# Antibody variants against a lactococcin 972 family bacteriocin

The target was a lactococcin 972 family bacteriocin: MNTKDGTQMNVKKVMAGVALTGALVTAGAGAANAWTQWPVEGGTWNYGYNAGVYSDYINSTCHGSSVYTDWGNSISVNTPPDKWANAWHTGNTWTHNSWYYRTC

The starting antibody Fv, with its heavy chain (HC) and light chain (LC) each numbered sequentially, was: VH: EVQLVQSGAEVKKPGSSVKVSCKASGGTFSNYDISWVRQAPGQGLEWMGGIAPIEGTTNYAQKFQGRVTITADESTSTAYMELSSLRSEDTAVYYCARRLISIGLWEVGFDSWGQGTLVTVSS VL: NFMLTQPHSVSESPGKTVTISCTRSSGKISLNYVYWYQQRPGSAPTTVIYRDDERPSGVPDRFSGSIDSSSNSASLTISGLKTEDEADYYCQSILLSFTPIVFGGGTKLTVL

Here is the predicted structure of the unmutated complex.
Amino acid sequence: MNTKDGTQMNVKKVMAGVALTGALVTAGAGAANAWTQWPVEGGTWNYGYNAGVYSDYINSTCHGSSVYTDWGNSISVNTPPDKWANAWHTGNTWTHNSWYYRTC
Amino acid sequence: EVQLVQSGAEVKKPGSSVKVSCKASGGTFSNYDISWVRQAPGQGLEWMGGIAPIEGTTNYAQKFQGRVTITADESTSTAYMELSSLRSEDTAVYYCARRLISIGLWEVGFDSWGQGTLVTVSS
Amino acid sequence: NFMLTQPHSVSESPGKTVTISCTRSSGKISLNYVYWYQQRPGSAPTTVIYRDDERPSGVPDRFSGSIDSSSNSASLTISGLKTEDEADYYCQSILLSFTPIVFGGGTKLTVL
């Protein structure tokens, strides 16, 4: 996480060479451990908890995924079409967590 | 440079346990997932499990579930692997290895390996 | 869930090119990154290729990686072979984030 606190997605629109697009998701106690969405930008986005927090995204264009917790963050490399972008970091249902997918 | 330094070789009797240490120096210990990989003589690499040090979250290969315990001590930057109910087939070199979970980049592959610890199980 | 199959051994003369294959038993190999490790006798493994085809700093450009979707395999290619390249080579992949790590069976490269 940069110097900002919390689980809020920093607003990051298309910039030269870097773009972050996705849903800000925070999980509460008692929520399901994993979710799947099919973003408007295409592809399949799987995210949630697996011994930490994870965000996996596959699309037919350049894409990526990321997660943020109170203990740090994990940002995938820009990933070529038809390959999973993966991100994982330590976190639990008590940490402030956010999950992202992006297109490049 | 980040280095992983493991404890020395051990000779054990069948039925006993072994605990191997892996001390990380350089970099921030909590930024690493530490895995344990073993290699029996003349054989290939076999992943045993790993730990995310800051939360202590572990993941074990099914083959070792119930016999292996992986722990970490952030204050000493040391990970441990304990294998119980030892058999002669457990004779191997045991490696710790890290995956870089650094600020800005998550990596699936291993970027650093310990020197290895030979564990010999003989009657 | 899946296996990575490598030839048990390959050999080639100094100066020539060798290719080591890594075939995935189920699921498409192209869906996840492949990593390659070199292990010299008596030494710990070191990374020679990450993310299919990228070289870590210090790895000569004569080492290259590639993916062939039609054969569902990854390849490590070493051109301009040197005697110091004699080692065991392992491929590695995963299915999903923080899932069990899968190594190939390993390939012994002999430089004759």

All structures and outcomes described here were predicted by computation, and none was measured in an experiment.

## The loops facing target Lys83, Trp71 and Ala51

The first variant, HC S102T with LC S30W, came out behind the starting design in the prediction. HC Ser102 in CDR-H3 had only grazed target Asn73, while LC Ser30 in CDR-L1 had made a backbone hydrogen bond to target Lys83. The variant could not be placed reliably on the target, so its contacts were unknown. A bulky indole may have crowded CDR-L1, but the two changes were not tested separately. The starting design remained the baseline.

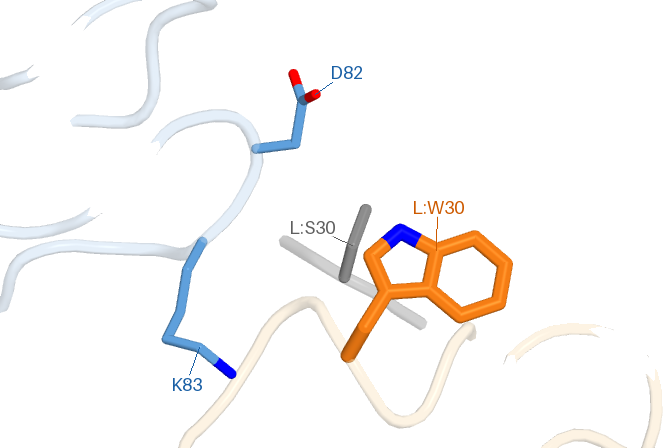
LC S30W beside target Asp82 and Lys83, with the old side chain in gray, the new one in orange and target residues in blue. Throughout, dashed lines are the polar contacts of just the one model drawn; a bond that most other predictions lack is treated as absent in the text.

HC I54W/G104Y also fell behind in the prediction. HC Ile54 in CDR-H2 had rested against target Trp71, and HC Gly104 in CDR-H3 had lightly touched target Asn73 and Ile75. No dependable arrangement emerged for the new complex. Two large aromatic rings plausibly needed more room than these sites offered, although either alone could have been responsible.

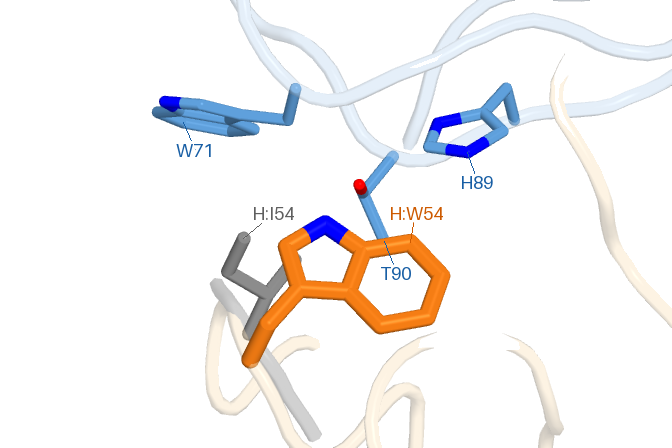
HC I54W, with the variant overlaid on the earlier design's pose, near target Trp71, His89 and Thr90.

The prediction put LC N32W, a single change in CDR-L1, behind the baseline. LC Asn32 had used its backbone to hydrogen-bond to target Lys83. Tryptophan retains the same backbone groups, so the likelier difficulty was fitting its ring into a loop lying close to the target. The variant's position was too uncertain to confirm this.

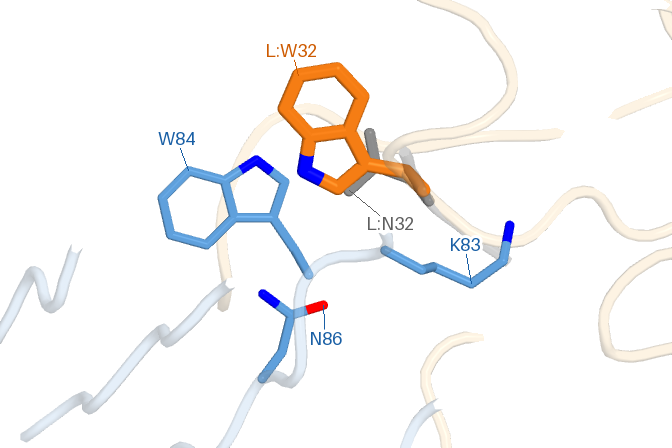
LC N32W with target Lys83, Trp84 and Asn86.

With HC T57L in CDR-H2, the design again came out behind. HC Thr57 had packed against target Ala51, and the leucine variant had no well-defined placement. Leucine is longer than threonine and lacks its hydroxyl, which suggested that this site suited a compact, partly polar residue.

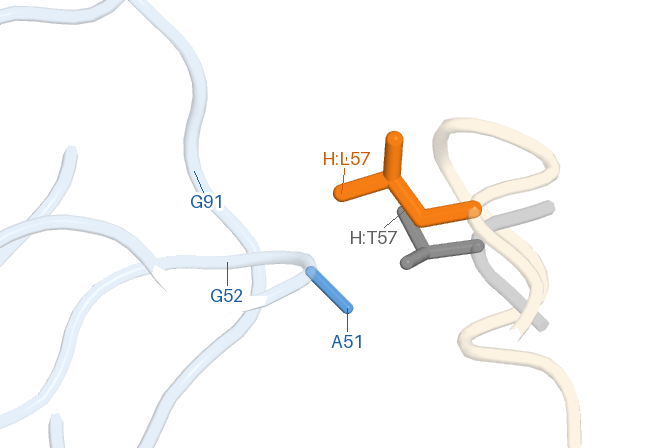
HC T57L near target Ala51, Gly52 and Gly91.

HC E55A/I103E came out ahead in the prediction and became the baseline. In CDR-H2, HC Glu55 had lain against target Trp71 and Asn92, hydrogen-bonding to that asparagine and to the backbone of target Gly91. Alanine gave up those bonds and packed against target Trp71 and Thr90. In CDR-H3, HC position 103 made no consistent contact as either isoleucine or glutamate, and HC Ile101 lost its packing with target Trp88.

A glutamate pays a price for shedding water at an interface, and the bonds of HC Glu55 may not have repaid it. Alternatively, a charged residue may have suited HC position 103 better than a hydrophobic one. Neither change could be credited alone, and both were carried forward.

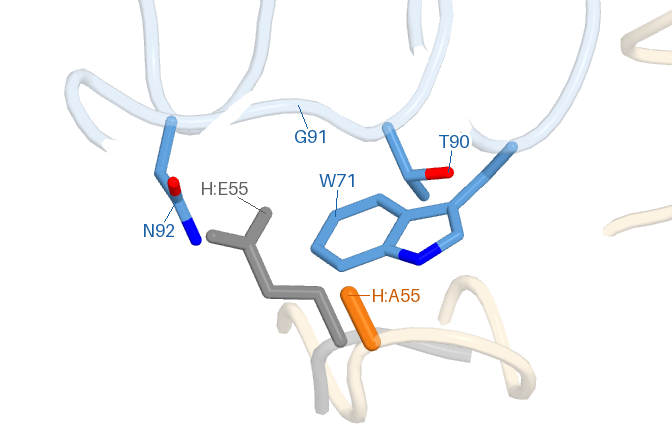
HC E55A among target Trp71, Thr90, Gly91 and Asn92.

## CDR-L3, CDR-H3 and CDR-L2 along the target's strands

Combining HC S102H with LC F98W left the design about level with the baseline in the prediction. The faint contact between HC Ser102 and target Asn73 disappeared with histidine. In CDR-L3, LC Phe98 had packed against target Ala51 and Trp88 and made a backbone hydrogen bond to target Asn50. Tryptophan kept all but the alanine contact, while HC Thr57 gained packing with target Trp88. One aromatic residue seemed able to stand in for another, though opposing effects of the two changes could have cancelled. Neither was kept.

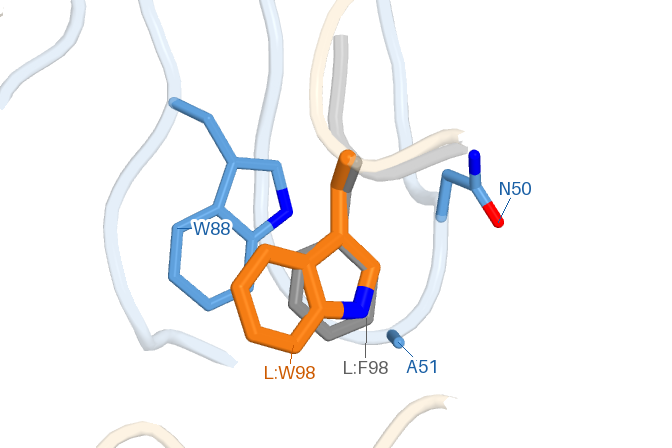
LC F98W with target Asn50, Ala51 and Trp88.

At the next CDR-L3 position, LC T99Y came out far behind in the prediction. LC Thr99 had merely brushed target Asn50, and the tyrosine variant yielded no trustworthy complex. So slight a contact did not explain so large a setback. The ring may have clashed with its surroundings or altered the loop carrying LC Ser97 and Phe98.

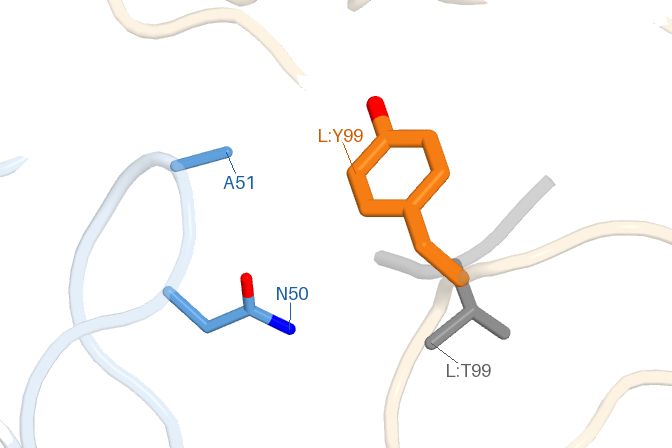
LC T99Y beside target Asn50 and Ala51.

HC G104L finished behind the baseline. In that baseline, HC Gly104 formed a hydrogen bond from main chain to main chain with Ile75, on a target strand, whereas leucine retained only a marginal contact. Glycine can adopt backbone angles that are costly for other residues, and CDR-H3 probably relied on that freedom, or on the absence of a side chain, to approach the strand.

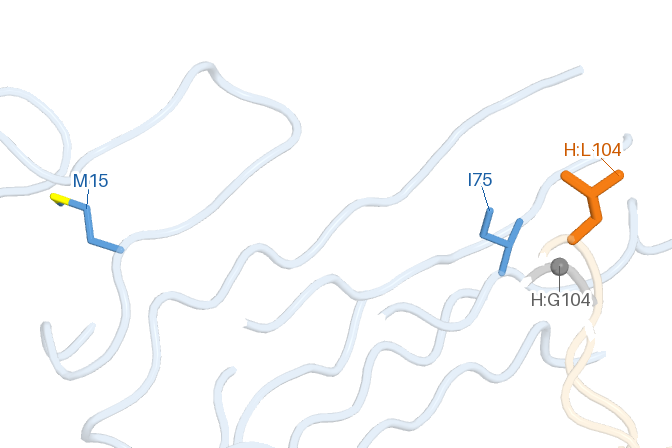
HC G104L with target Met15 and Ile75.

The prediction placed LC S97P, in CDR-L3, behind as well. LC Ser97 had hydrogen-bonded to target Asp56 and, through its backbone, to target Asn50. Proline replaced these bonds with packing against target Asn86, and the neighbouring LC Phe98 lost its own backbone bond to target Asn50. Proline has neither a hydroxyl to offer a carboxylate nor a backbone NH, and its new packing apparently failed to compensate.

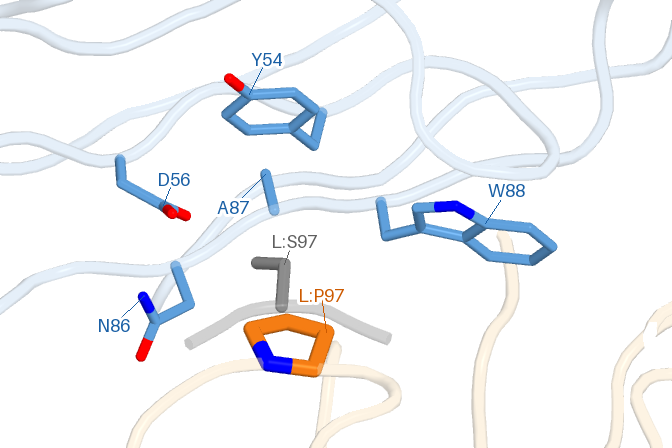
LC S97P near target Tyr54, Asp56, Asn86 and Trp88.

In CDR-L2, LC R51N came out behind the baseline. LC Arg51 had leaned on target Val77, but the variant's contacts could not be established. Although arginine is charged at its tip, its long hydrocarbon stem can pack against a valine. Asparagine was probably too short and polar to do the same.

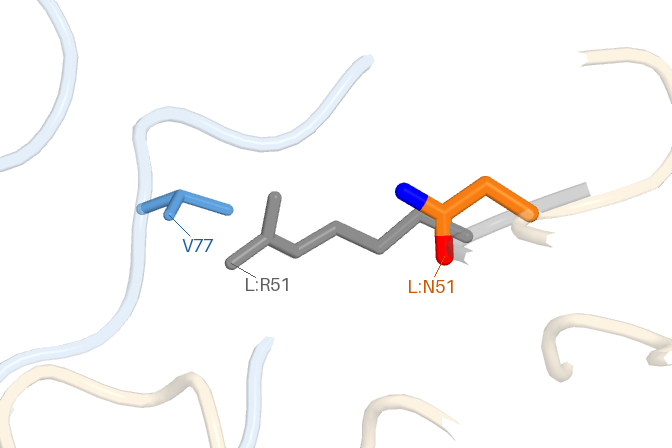
LC R51N beside target Val77.

LC L31S/S97P fell far behind in the prediction. In the baseline, the backbone of LC Leu31 in CDR-L1 paired with that of target Trp84, and LC Ser97 bonded to target Asn50 and Asp56. The double variant had no reliable position on the target. Because the proline alone had cost less, replacing the leucine appeared to add to the damage, perhaps because its side chain helped hold CDR-L1 in place.

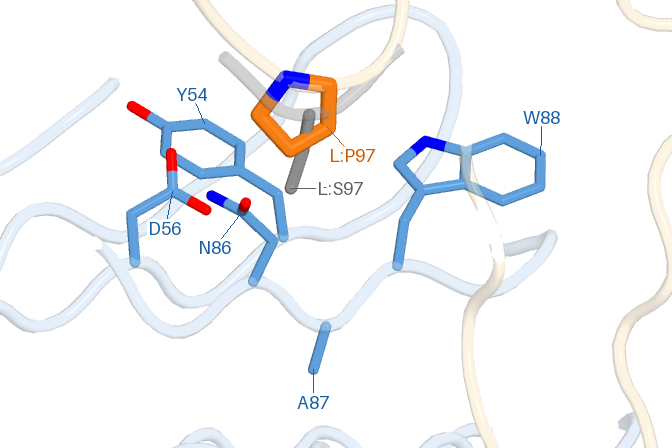
LC S97P in the double variant, with target Tyr54, Asp56, Asn86 and Trp88.

HC G104S came out behind in the prediction. The modelled complex was too uncertain to show whether the backbone bond between HC position 104 and target Ile75 survived. Since small, polar serine and larger, hydrophobic leucine both trailed glycine, the position seemed to favor having no side chain at all. The earlier variant containing HC G104Y was consistent with this reading.

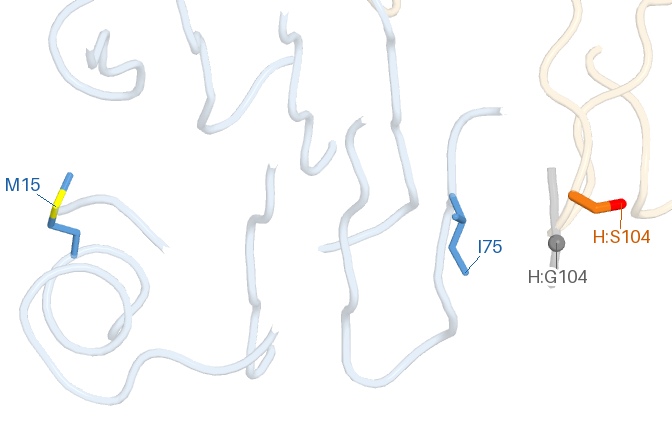
HC G104S with target Met15 and Ile75.

## The margins of the interface in CDR-L3 and CDR-H2

LC I94Y came out far ahead in the prediction and was carried into the baseline. This CDR-L3 residue only skimmed target Asn86, both before and after the change, so its direct contact did not explain the gain. Elsewhere, HC Thr57 gained packing with target Trp88 and a hydrogen bond to target Thr90. LC Asn32 regained the backbone bond to target Lys83 seen in the starting design, while LC Phe98 lost its backbone bond to target Asn50. The tyrosine may have acted indirectly, adjusting how the loops of both chains sat on the target.

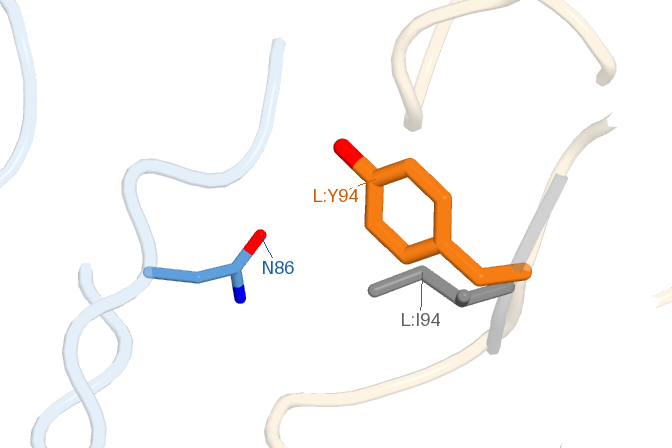
LC I94Y beside target Asn86.

HC T58I, in CDR-H2, landed far behind this baseline. Threonine and isoleucine each made only a glancing contact with target Ala51, but the adjacent HC Thr57 lost its hydrogen bond to target Thr90. Isoleucine preserves threonine's branching while adding bulk and removing the hydroxyl, which may have disturbed the local shape of the loop.

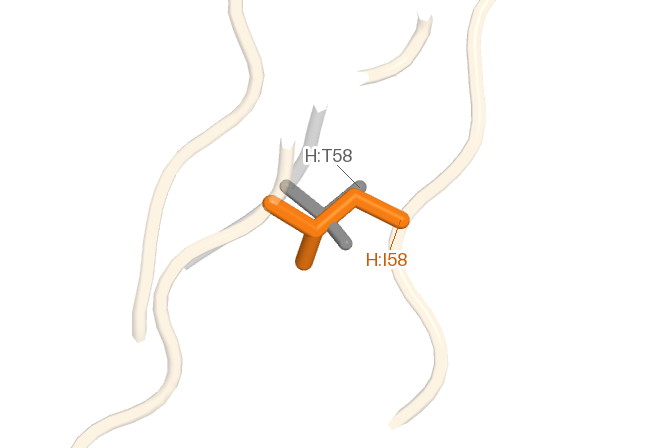
HC T58I, with no target residue near enough to be drawn.

With LC L96G, in CDR-L3, the design moved ahead in the prediction, and the change was kept. LC Leu96 had grazed target Asp56, whereas glycine grazed target Asn86. The hydrogen bonds from HC Thr57 to target Thr90 and from LC Asn32 to target Lys83 were both lost, so the contacts did not account for the improvement. Glycine may have relieved strain in the loop. The result also suggested that losing the HC Thr57 bond was not enough to explain the setback with HC T58I.

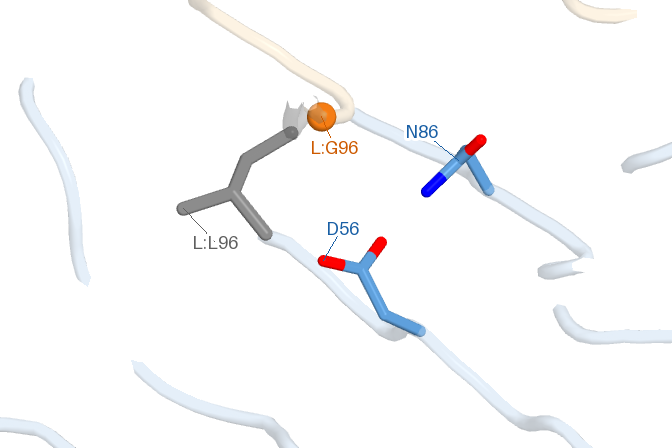
LC L96G with target Asp56 and Asn86.

## The interface as a whole

The best design combined HC E55A/I103E with LC I94Y/L96G and came out far ahead of the start, with a confidently predicted interface.

Its sequence was: VH: EVQLVQSGAEVKKPGSSVKVSCKASGGTFSNYDISWVRQAPGQGLEWMGGIAPIAGTTNYAQKFQGRVTITADESTSTAYMELSSLRSEDTAVYYCARRLISEGLWEVGFDSWGQGTLVTVSS VL: NFMLTQPHSVSESPGKTVTISCTRSSGKISLNYVYWYQQRPGSAPTTVIYRDDERPSGVPDRFSGSIDSSSNSASLTISGLKTEDEADYYCQSYLGSFTPIVFGGGTKLTVL

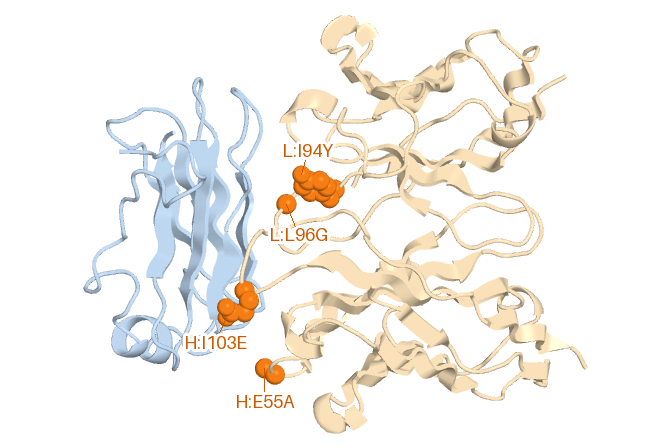
The whole final complex, with the target in pale blue, the binder in pale orange and side chains that differ from the start as orange spheres.

The predictions favored a binder that surrounded target Trp88 with aromatic residues at HC Trp106 and LC Phe98 and compact ones at HC Ala52 and Thr57. HC Ile54 supplied an aliphatic surface for target Trp71, while HC Leu105, LC Tyr33 and the long side chain of LC Arg51 covered target Val77.

Backbone hydrogen bonds carried much of the remaining interface. HC Gly104 and Trp106 paired with target Ile75, HC Glu103 now paired with target Asn73, and LC Leu31 both paired with and packed against target Trp84. Among the polar side chains, LC Ser97 hydrogen-bonded to target Asp56, and acidic LC Asp52 formed a salt bridge with target Lys83. Some of these residues, including HC Trp106 and LC Asp52, were never varied, so the case for them rested on modelled contacts alone.

Where alternatives were compared, the predictions favored glycine at HC 104, threonine at HC 57 and 58, leucine at LC 31, arginine at LC 51 and serine at LC 97. They also favored tyrosine at LC 94, glycine at LC 96, and HC Ala55 together with HC Glu103. They disfavored large aromatic rings at LC 32 and 99, proline at LC 97, larger aliphatic residues at HC 57 and 58, and every side chain tried at HC 104.